Scientist: The target is a DUF4440 domain-containing protein from Algoriphagus.

Target sequence: MITESELIRLSQEKFEKWEKSDLDSISNLFDDQGVLICSNGKPETKSEILEIVKSGSMALKNLHLQWAFARVYGNTGVVHGEGEITYAIKGEEHSGGLHFLDVWVEREGGWKLVSSHFNEPH

Starting binder: MRERFETVEEIEALFQEILDRFDRDYRAYLEAIGDGPDAEEERRRAEEIHRRRVESAREAFRIVEREMGR

Folding the sequences together gives this model.
């Protein structure tokens, strides 16, 4: 059974692999039906997420967690956290707060991200 | 049997904890907004951010419930 610390590590790995534009790792982390939901509320499908990472239209880097915790409910887990992140839009860097909420589910191929939610803290 | 009931309670408690954090952050931010020329717009933006955070948590909770109930 996955531990809470290991599940938090998976959510951190998502940000790290995004930073490196590691498309294969991002594709492996997301469930085929997985979605990303950012501040605009529009769900991005897995193929749209991969295009965002590939094109660099949104680059994420230097996540510095202030706190995070996880809960595991059998084959389902939740990671909830907040920190500072640097992102780049068309090469122009911005820094700001980030709250994220990730839902992970255990599949035959390991734990997969079925939804990831990025929101601004206040 | 008993674990299943307790797990549902734990999931509900997590969701409530998340909403309580969002509410506290939102209220603190609103209190920090003064009466300057941009105060009304800042309040509208804060409300929008708060609504999206709550919507995100609700959707995440539905996904958790679906996966737990299969």
């Amino acid at each position: 059974m996955i531990t809470e610390s290991e599940l938090i590590r998976l959510s951190q790995e998502k940000f790290e692999k995004w930073e490196k534009s590691d498309l294969d790792s991002i594709s492996n982390l997301f469930d085929d039906q997985g979605v990303l939901i950012c501040s605009n509320g529009k769900p991005e499908t897995k193929s749209e997420i991969l295009e965002i990472v590939k094109s660099g239209s949104m680059a994420l880097k230097n996540l510095h967690l202030q706190w995070a915790f996880a809960r595991v409910y059998g084959n389902t887990g939740v990671v909830h956290g907040e920190g500072e992140i640097t992102y780049a839009i068309k090469g122009e860097e911005h820094s700001g707060g980030l709250h994220f909420l990730d839902v992970w589910v255990e599949r035959e191929g390991g734990w997969k991200l079925v939804s990831s939610h990025f929101n601004e803290p206040h | 049997m008993r674990e299943r009931f307790e797990t549902v309670e734990e999931i509900e408690a997590l969701f409530q904890e998340i909403l309580d954090r969002f509410d506290r952050d939102y209220r603190a931010y609103l209190e920090a907004i003064g009466d300057g020329p941009d105060a009304e717009e800042e309040r509208r933006r804060a409300e929008e951010i708060h609504r999206r955070r709550v919507e995100s948590a609700r959707e995440a909770f539905r996904i958790v419930e679906r996966e737990m109930g299969r």

All structures and outcomes here are predicted, with no binding measurements behind them.

Any binding penalty from E59P in the binder?

Colleague: Yes, a large predicted penalty. Glu59, in the binder's second helix, rests against target His117, whereas the mutant has no reliable placement. Proline lacks a backbone amide hydrogen and probably disrupts the helix.

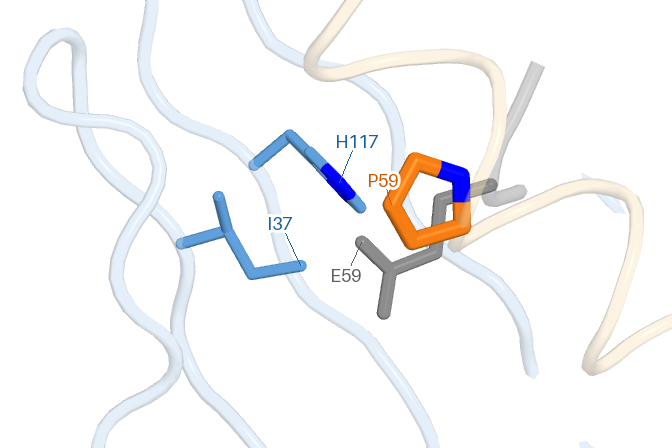
E59P beside target Ile37 and His117, with the old side chain gray, the new one orange and target residues blue. Throughout, dashed lines are the polar contacts of just the one model drawn; the text counts only contacts that most of the models share.

Scientist: Can you tell me whether I11G damages the interface?

Colleague: Yes, binding likely suffers. Ile11, in the first helix, packs against target Tyr73, which glycine hardly reaches. A new contact between binder Tyr26 and target His122 apparently cannot make up for the lost nonpolar surface and a floppier helix.

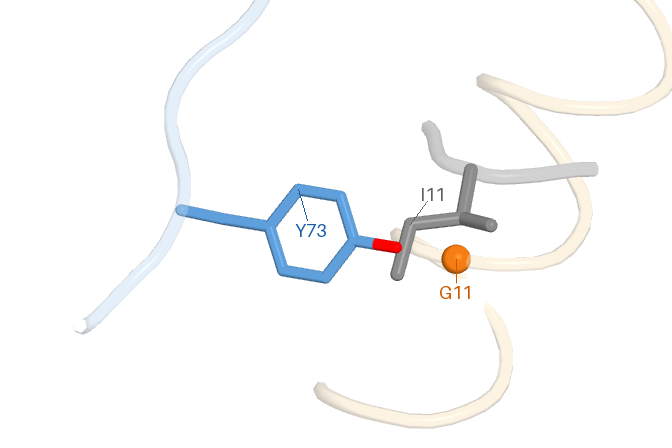
I11G with target Tyr73.

Scientist: Following F22Y and D25A, how does the binder compare with the template, our best design so far?

Colleague: It is predicted to bind comparably, in a different pose. Binder residue 22 leaves target His99 for Ile37 and Ser39, and hydrogen-bonds to His117. Binder Asp25 sat near the like-charged target Glu82, while alanine lies against Ser39. The new contacts bring no net gain, so the template stays.

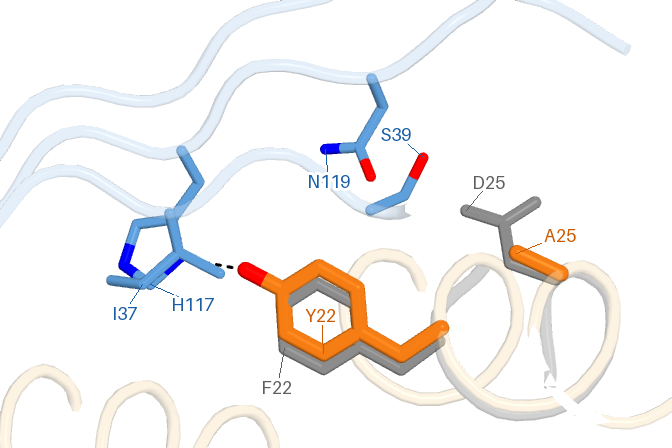
F22Y and D25A with target Ile37, Ser39, His117 and Asn119, the old binder overlaid on the new pose.

Scientist: Is there a cost to A57M with A60N?

Colleague: Yes, a heavy one in the predictions, with no dependable pose. In the template's second helix, Ala57 grazes target Leu101, and Ala60 nestles against Leu101 and His117. Larger side chains may crowd this patch, but the pair doesn't reveal which replacement is responsible.

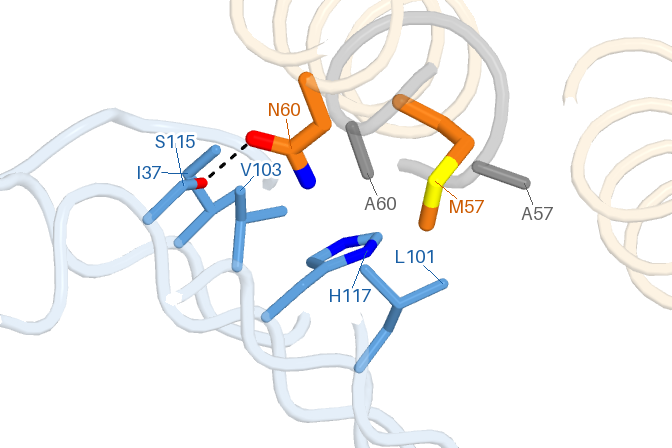
A57M and A60N with target Ile37, Leu101, Val103, Ser115 and His117.

Scientist: Does R53M harm the interface?

Colleague: Yes, binding likely suffers badly. Arg53, in the second helix, lies against target Asn119, and the mutant cannot be placed with confidence. Methionine is also long and flexible, so arginine's charged, hydrogen-bonding tip may be what matters.

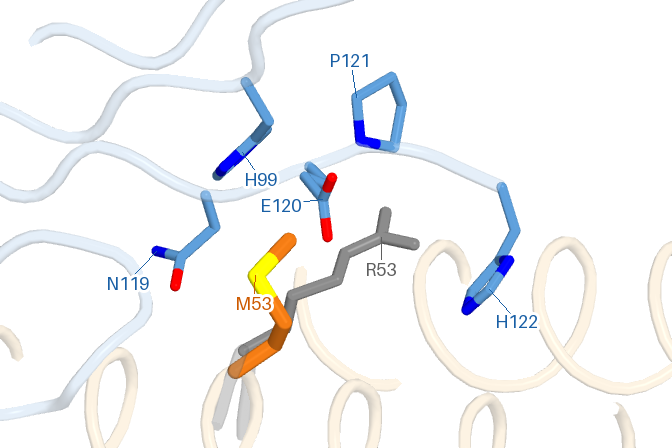
R53M overlaid on the template's pose, with target His99, Asn119, Glu120, Pro121 and His122.

Scientist: How does the mutant with A60N and E67R compare?

Colleague: It is predicted to bind far worse, with no trustworthy pose. Binder Glu67 touches target Val105 and forms a salt bridge with Arg107, which an arginine would be expected to repel. But A60N appears in both this and an earlier poor mutant, so crowding there is also plausible.

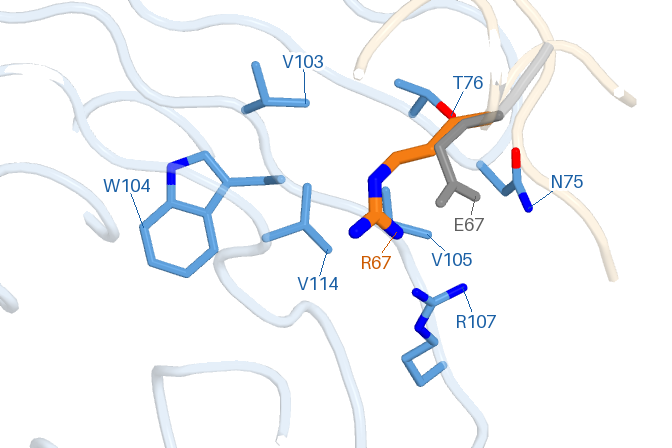
E67R overlaid on the template's pose, with target residues including Val105 and Arg107.

Scientist: Any penalty from I18L and Y29A?

Colleague: None predicted, and no bonus either, so neither is kept. In the first helix, Leu18 retains isoleucine's contact with target His80 but loses Leu101. Ala29 still reaches target His122, suggesting the tyrosine ring is dispensable. Elsewhere, binder Ile63 gains contact with target Val114, while binder Ala60 leaves His117.

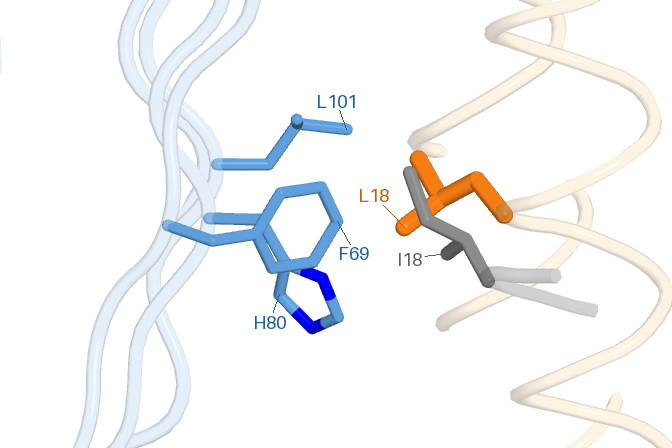
I18L with target Phe69, His80 and Leu101.

Scientist: Would I63V damage the interface?

Colleague: No, it likely benefits binding. Ile63, in the second helix, only brushes target Val103, Val114 and Ser115. Valine settles against Val103 and Ser115, although binder Ala60 loses His117. The shorter side chain may let the helix sit more snugly on these strands. This mutant becomes the template.

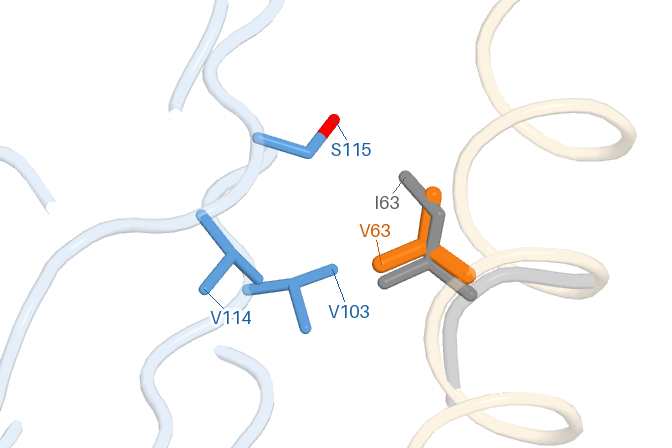
I63V with target Val103, Val114 and Ser115.

Scientist: After L14K and F22Y, how does binding compare?

Colleague: It is predicted to be much weaker, and no convincing pose emerges. Binder Leu14 sits among target Phe69, Arg71, Tyr73 and Val78, while binder Phe22 meets His99. F22Y was tolerated alongside D25A, so I suspect the lysine, which brings positive charge to a largely nonpolar patch beside an arginine.

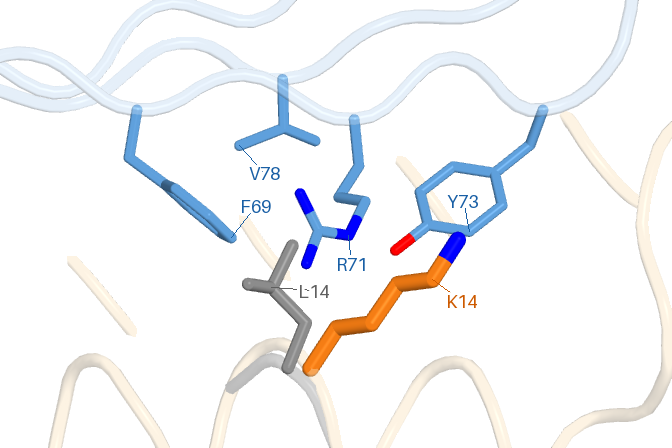
L14K overlaid on the template's pose, with target Phe69, Arg71, Tyr73 and Val78.

Scientist: Do F22Q and R53E carry a penalty?

Colleague: Yes, a predicted one. Binder Gln22 has no stable contact where phenylalanine met target His99. In this template, Arg53 forms a salt bridge with target Glu82 and a hydrogen bond to Pro121's backbone. Glutamate loses both, though it keeps Asn119 and hydrogen-bonds to His99. Either the lost ring or the reversed charge could be responsible.

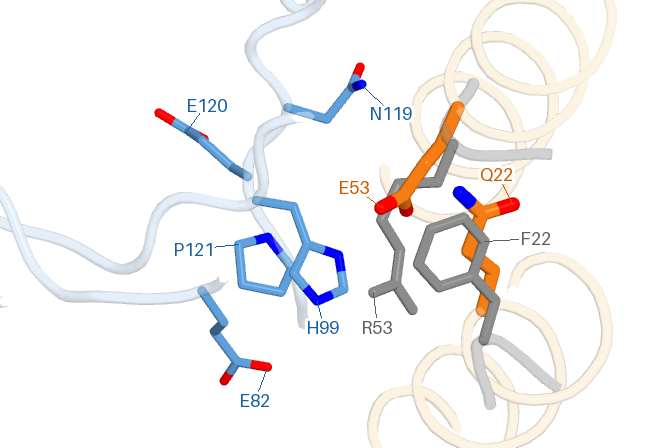
F22Q and R53E with target Glu82, His99, Asn119, Glu120 and Pro121.

Scientist: Can you tell me whether E42R with A57M hurts the interface?

Colleague: No, binding likely improves, and both enter the template. Binder Met57 packs against target Leu101 and His117, where alanine only skimmed Leu101. Binder residue 42 makes no lasting contact either way, so better filling at 57 is the likelier explanation, though it isn't isolated. Target Glu82 also switches salt-bridge partners from binder Arg53 to Arg21, and Arg53 now hydrogen-bonds to target Glu120's backbone.

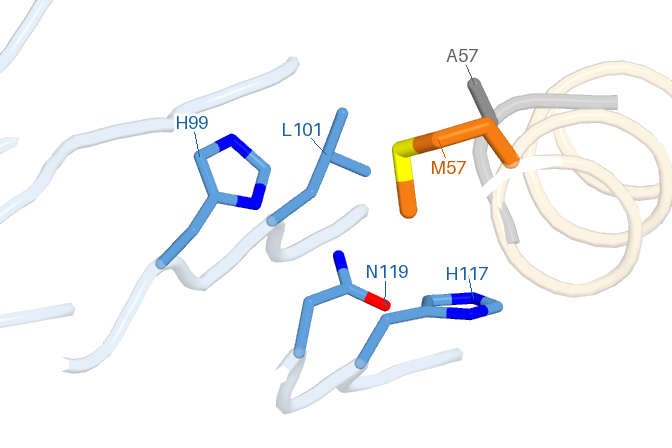
A57M with target His99, Leu101, His117 and Asn119.

Scientist: Following L14H and R21Q, where does the binder stand?

Colleague: Far below the template in predicted binding. Binder His14 touches target Tyr73, giving up leucine's hold on Phe69 and Val78. Binder Gln21 loses arginine's packing against target Trp67 and its salt bridge with Glu82. Both losses may loosen the first helix.

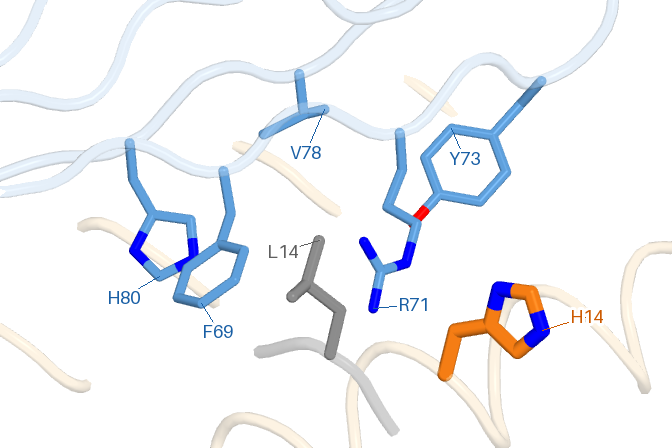
L14H with target Phe69, Arg71, Tyr73, Val78 and His80.

Scientist: Any binding cost from I11V with R53Y?

Colleague: Yes, a large one is predicted, along with a different pose. Binder Val11 scarcely reaches target Tyr73, echoing the glycine mutant. Binder Tyr53 abandons target Asn119 and Glu120 for Val35, Ile37 and Ser115. Weakening contacts on both helices together may unseat the binder.

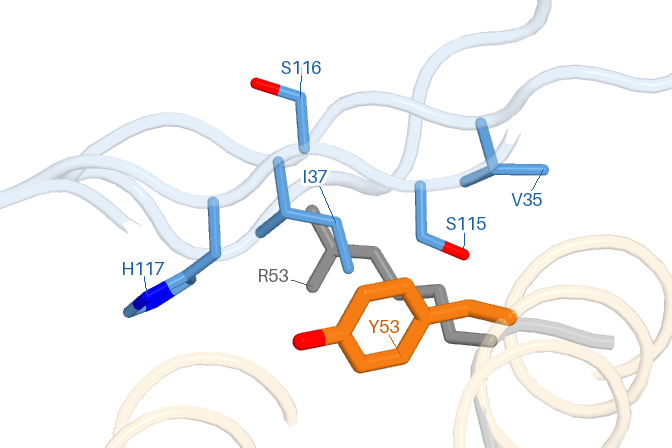
R53Y with target Val35, Ile37, Ser115, Ser116 and His117, the old binder overlaid on the new pose.

Scientist: Does R53Y with E55R damage the interface?

Colleague: Yes, binding likely suffers, and the pose shifts. Binder Tyr53 lies against target His99, His117 and Asn119 but lacks arginine's hydrogen bond to Glu120. Binder Arg55 just brushes target Asn40, where glutamate had no steady partner. Binder Arg21 also loses target Trp67 and Glu82. The added ring packing seems insufficient to offset the lost polar contacts.

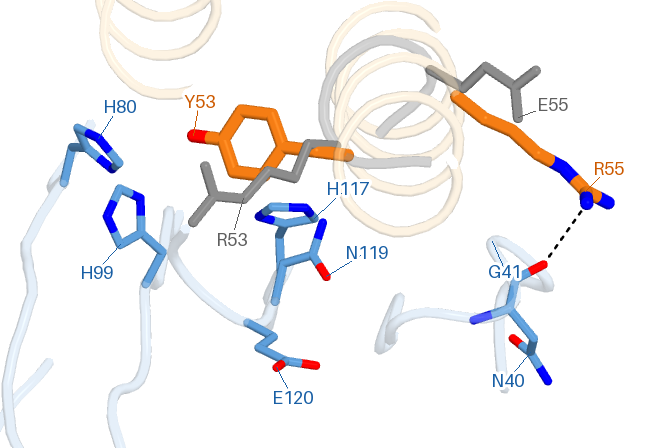
R53Y and E55R with target residues including Asn40, His99, His117, Asn119 and Glu120.

Scientist: With M57I and A60T, how does the mutant compare?

Colleague: It is expected to bind far worse. Binder Ile57 keeps target His117 but loses Leu101. Binder Thr60 hydrogen-bonds to target Ser115 and His117, where alanine simply packed against His117, yet binder Arg53 loses Asn119. Both new side chains branch near the backbone, which may strain the helix or its fit.

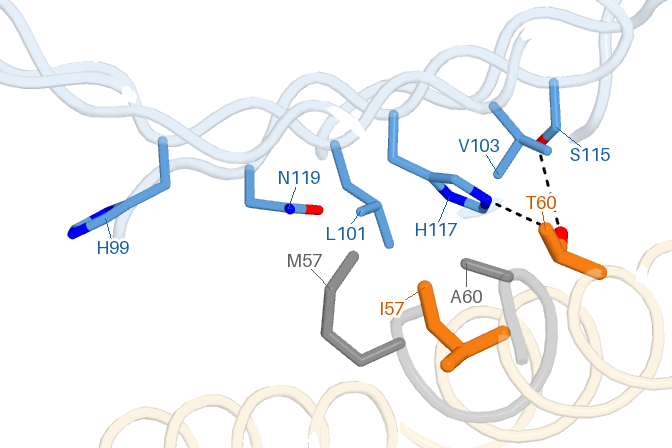
M57I and A60T with target residues including Leu101, Ser115 and His117.

Scientist: Any penalty from I49F?

Colleague: Yes, a severe predicted penalty. Ile49, in the second helix, packs against target loop residues Glu120 and His122. The mutant has no credible pose, perhaps because the rigid ring is too bulky there.

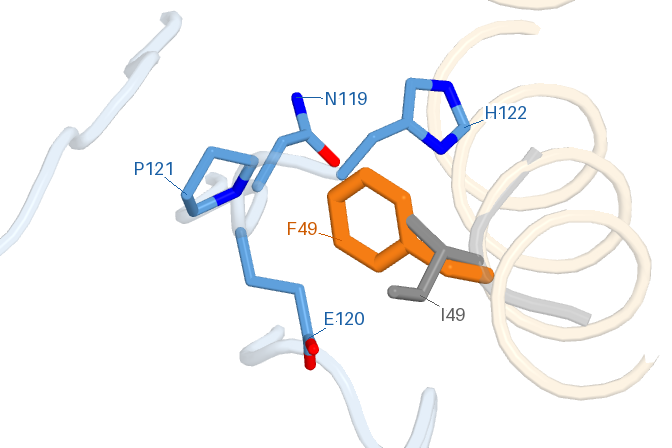
I49F overlaid on the template's pose, with target Asn119, Glu120, Pro121 and His122.

Scientist: Which design comes out best?

Colleague: The one carrying E42R, A57M and I63V. It has a confidently modelled interface and is predicted to bind far better than the starting binder.

Final sequence: MRERFETVEEIEALFQEILDRFDRDYRAYLEAIGDGPDAEERRRRAEEIHRRRVESMREAFRVVEREMGR

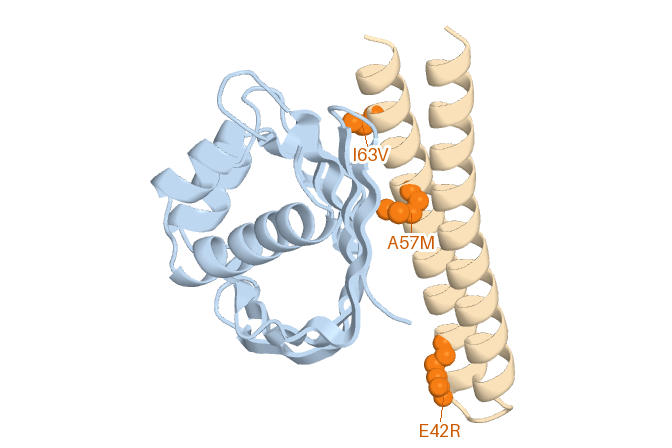
The final complex, with the target pale blue, the binder pale orange and side chains that differ from the start as orange spheres.

Scientist: So what does this target want from a binder?

Colleague: The predictions favor closely fitted nonpolar side chains across its strands. On the binder, that means Ile11 against target Tyr73, Leu14 against Phe69 and Val78, Met57 against Leu101 and His117, a small Ala60 against His117, and Val63 against Ser115. Binder Ile49 suits the target's terminal loop.

They also favor keeping binder Arg53 by target Asn119 and Glu120, and probably the salt bridges from binder Arg21 to target Glu82 and binder Glu67 to target Arg107. Binder positions 18 and 29 look more forgiving.

They argue against proline at binder position 59, glycine at 11, phenylalanine at 49 and methionine at 53. Polar residues at 14 and larger ones at 60 also look unfavorable, though that evidence comes only from paired replacements.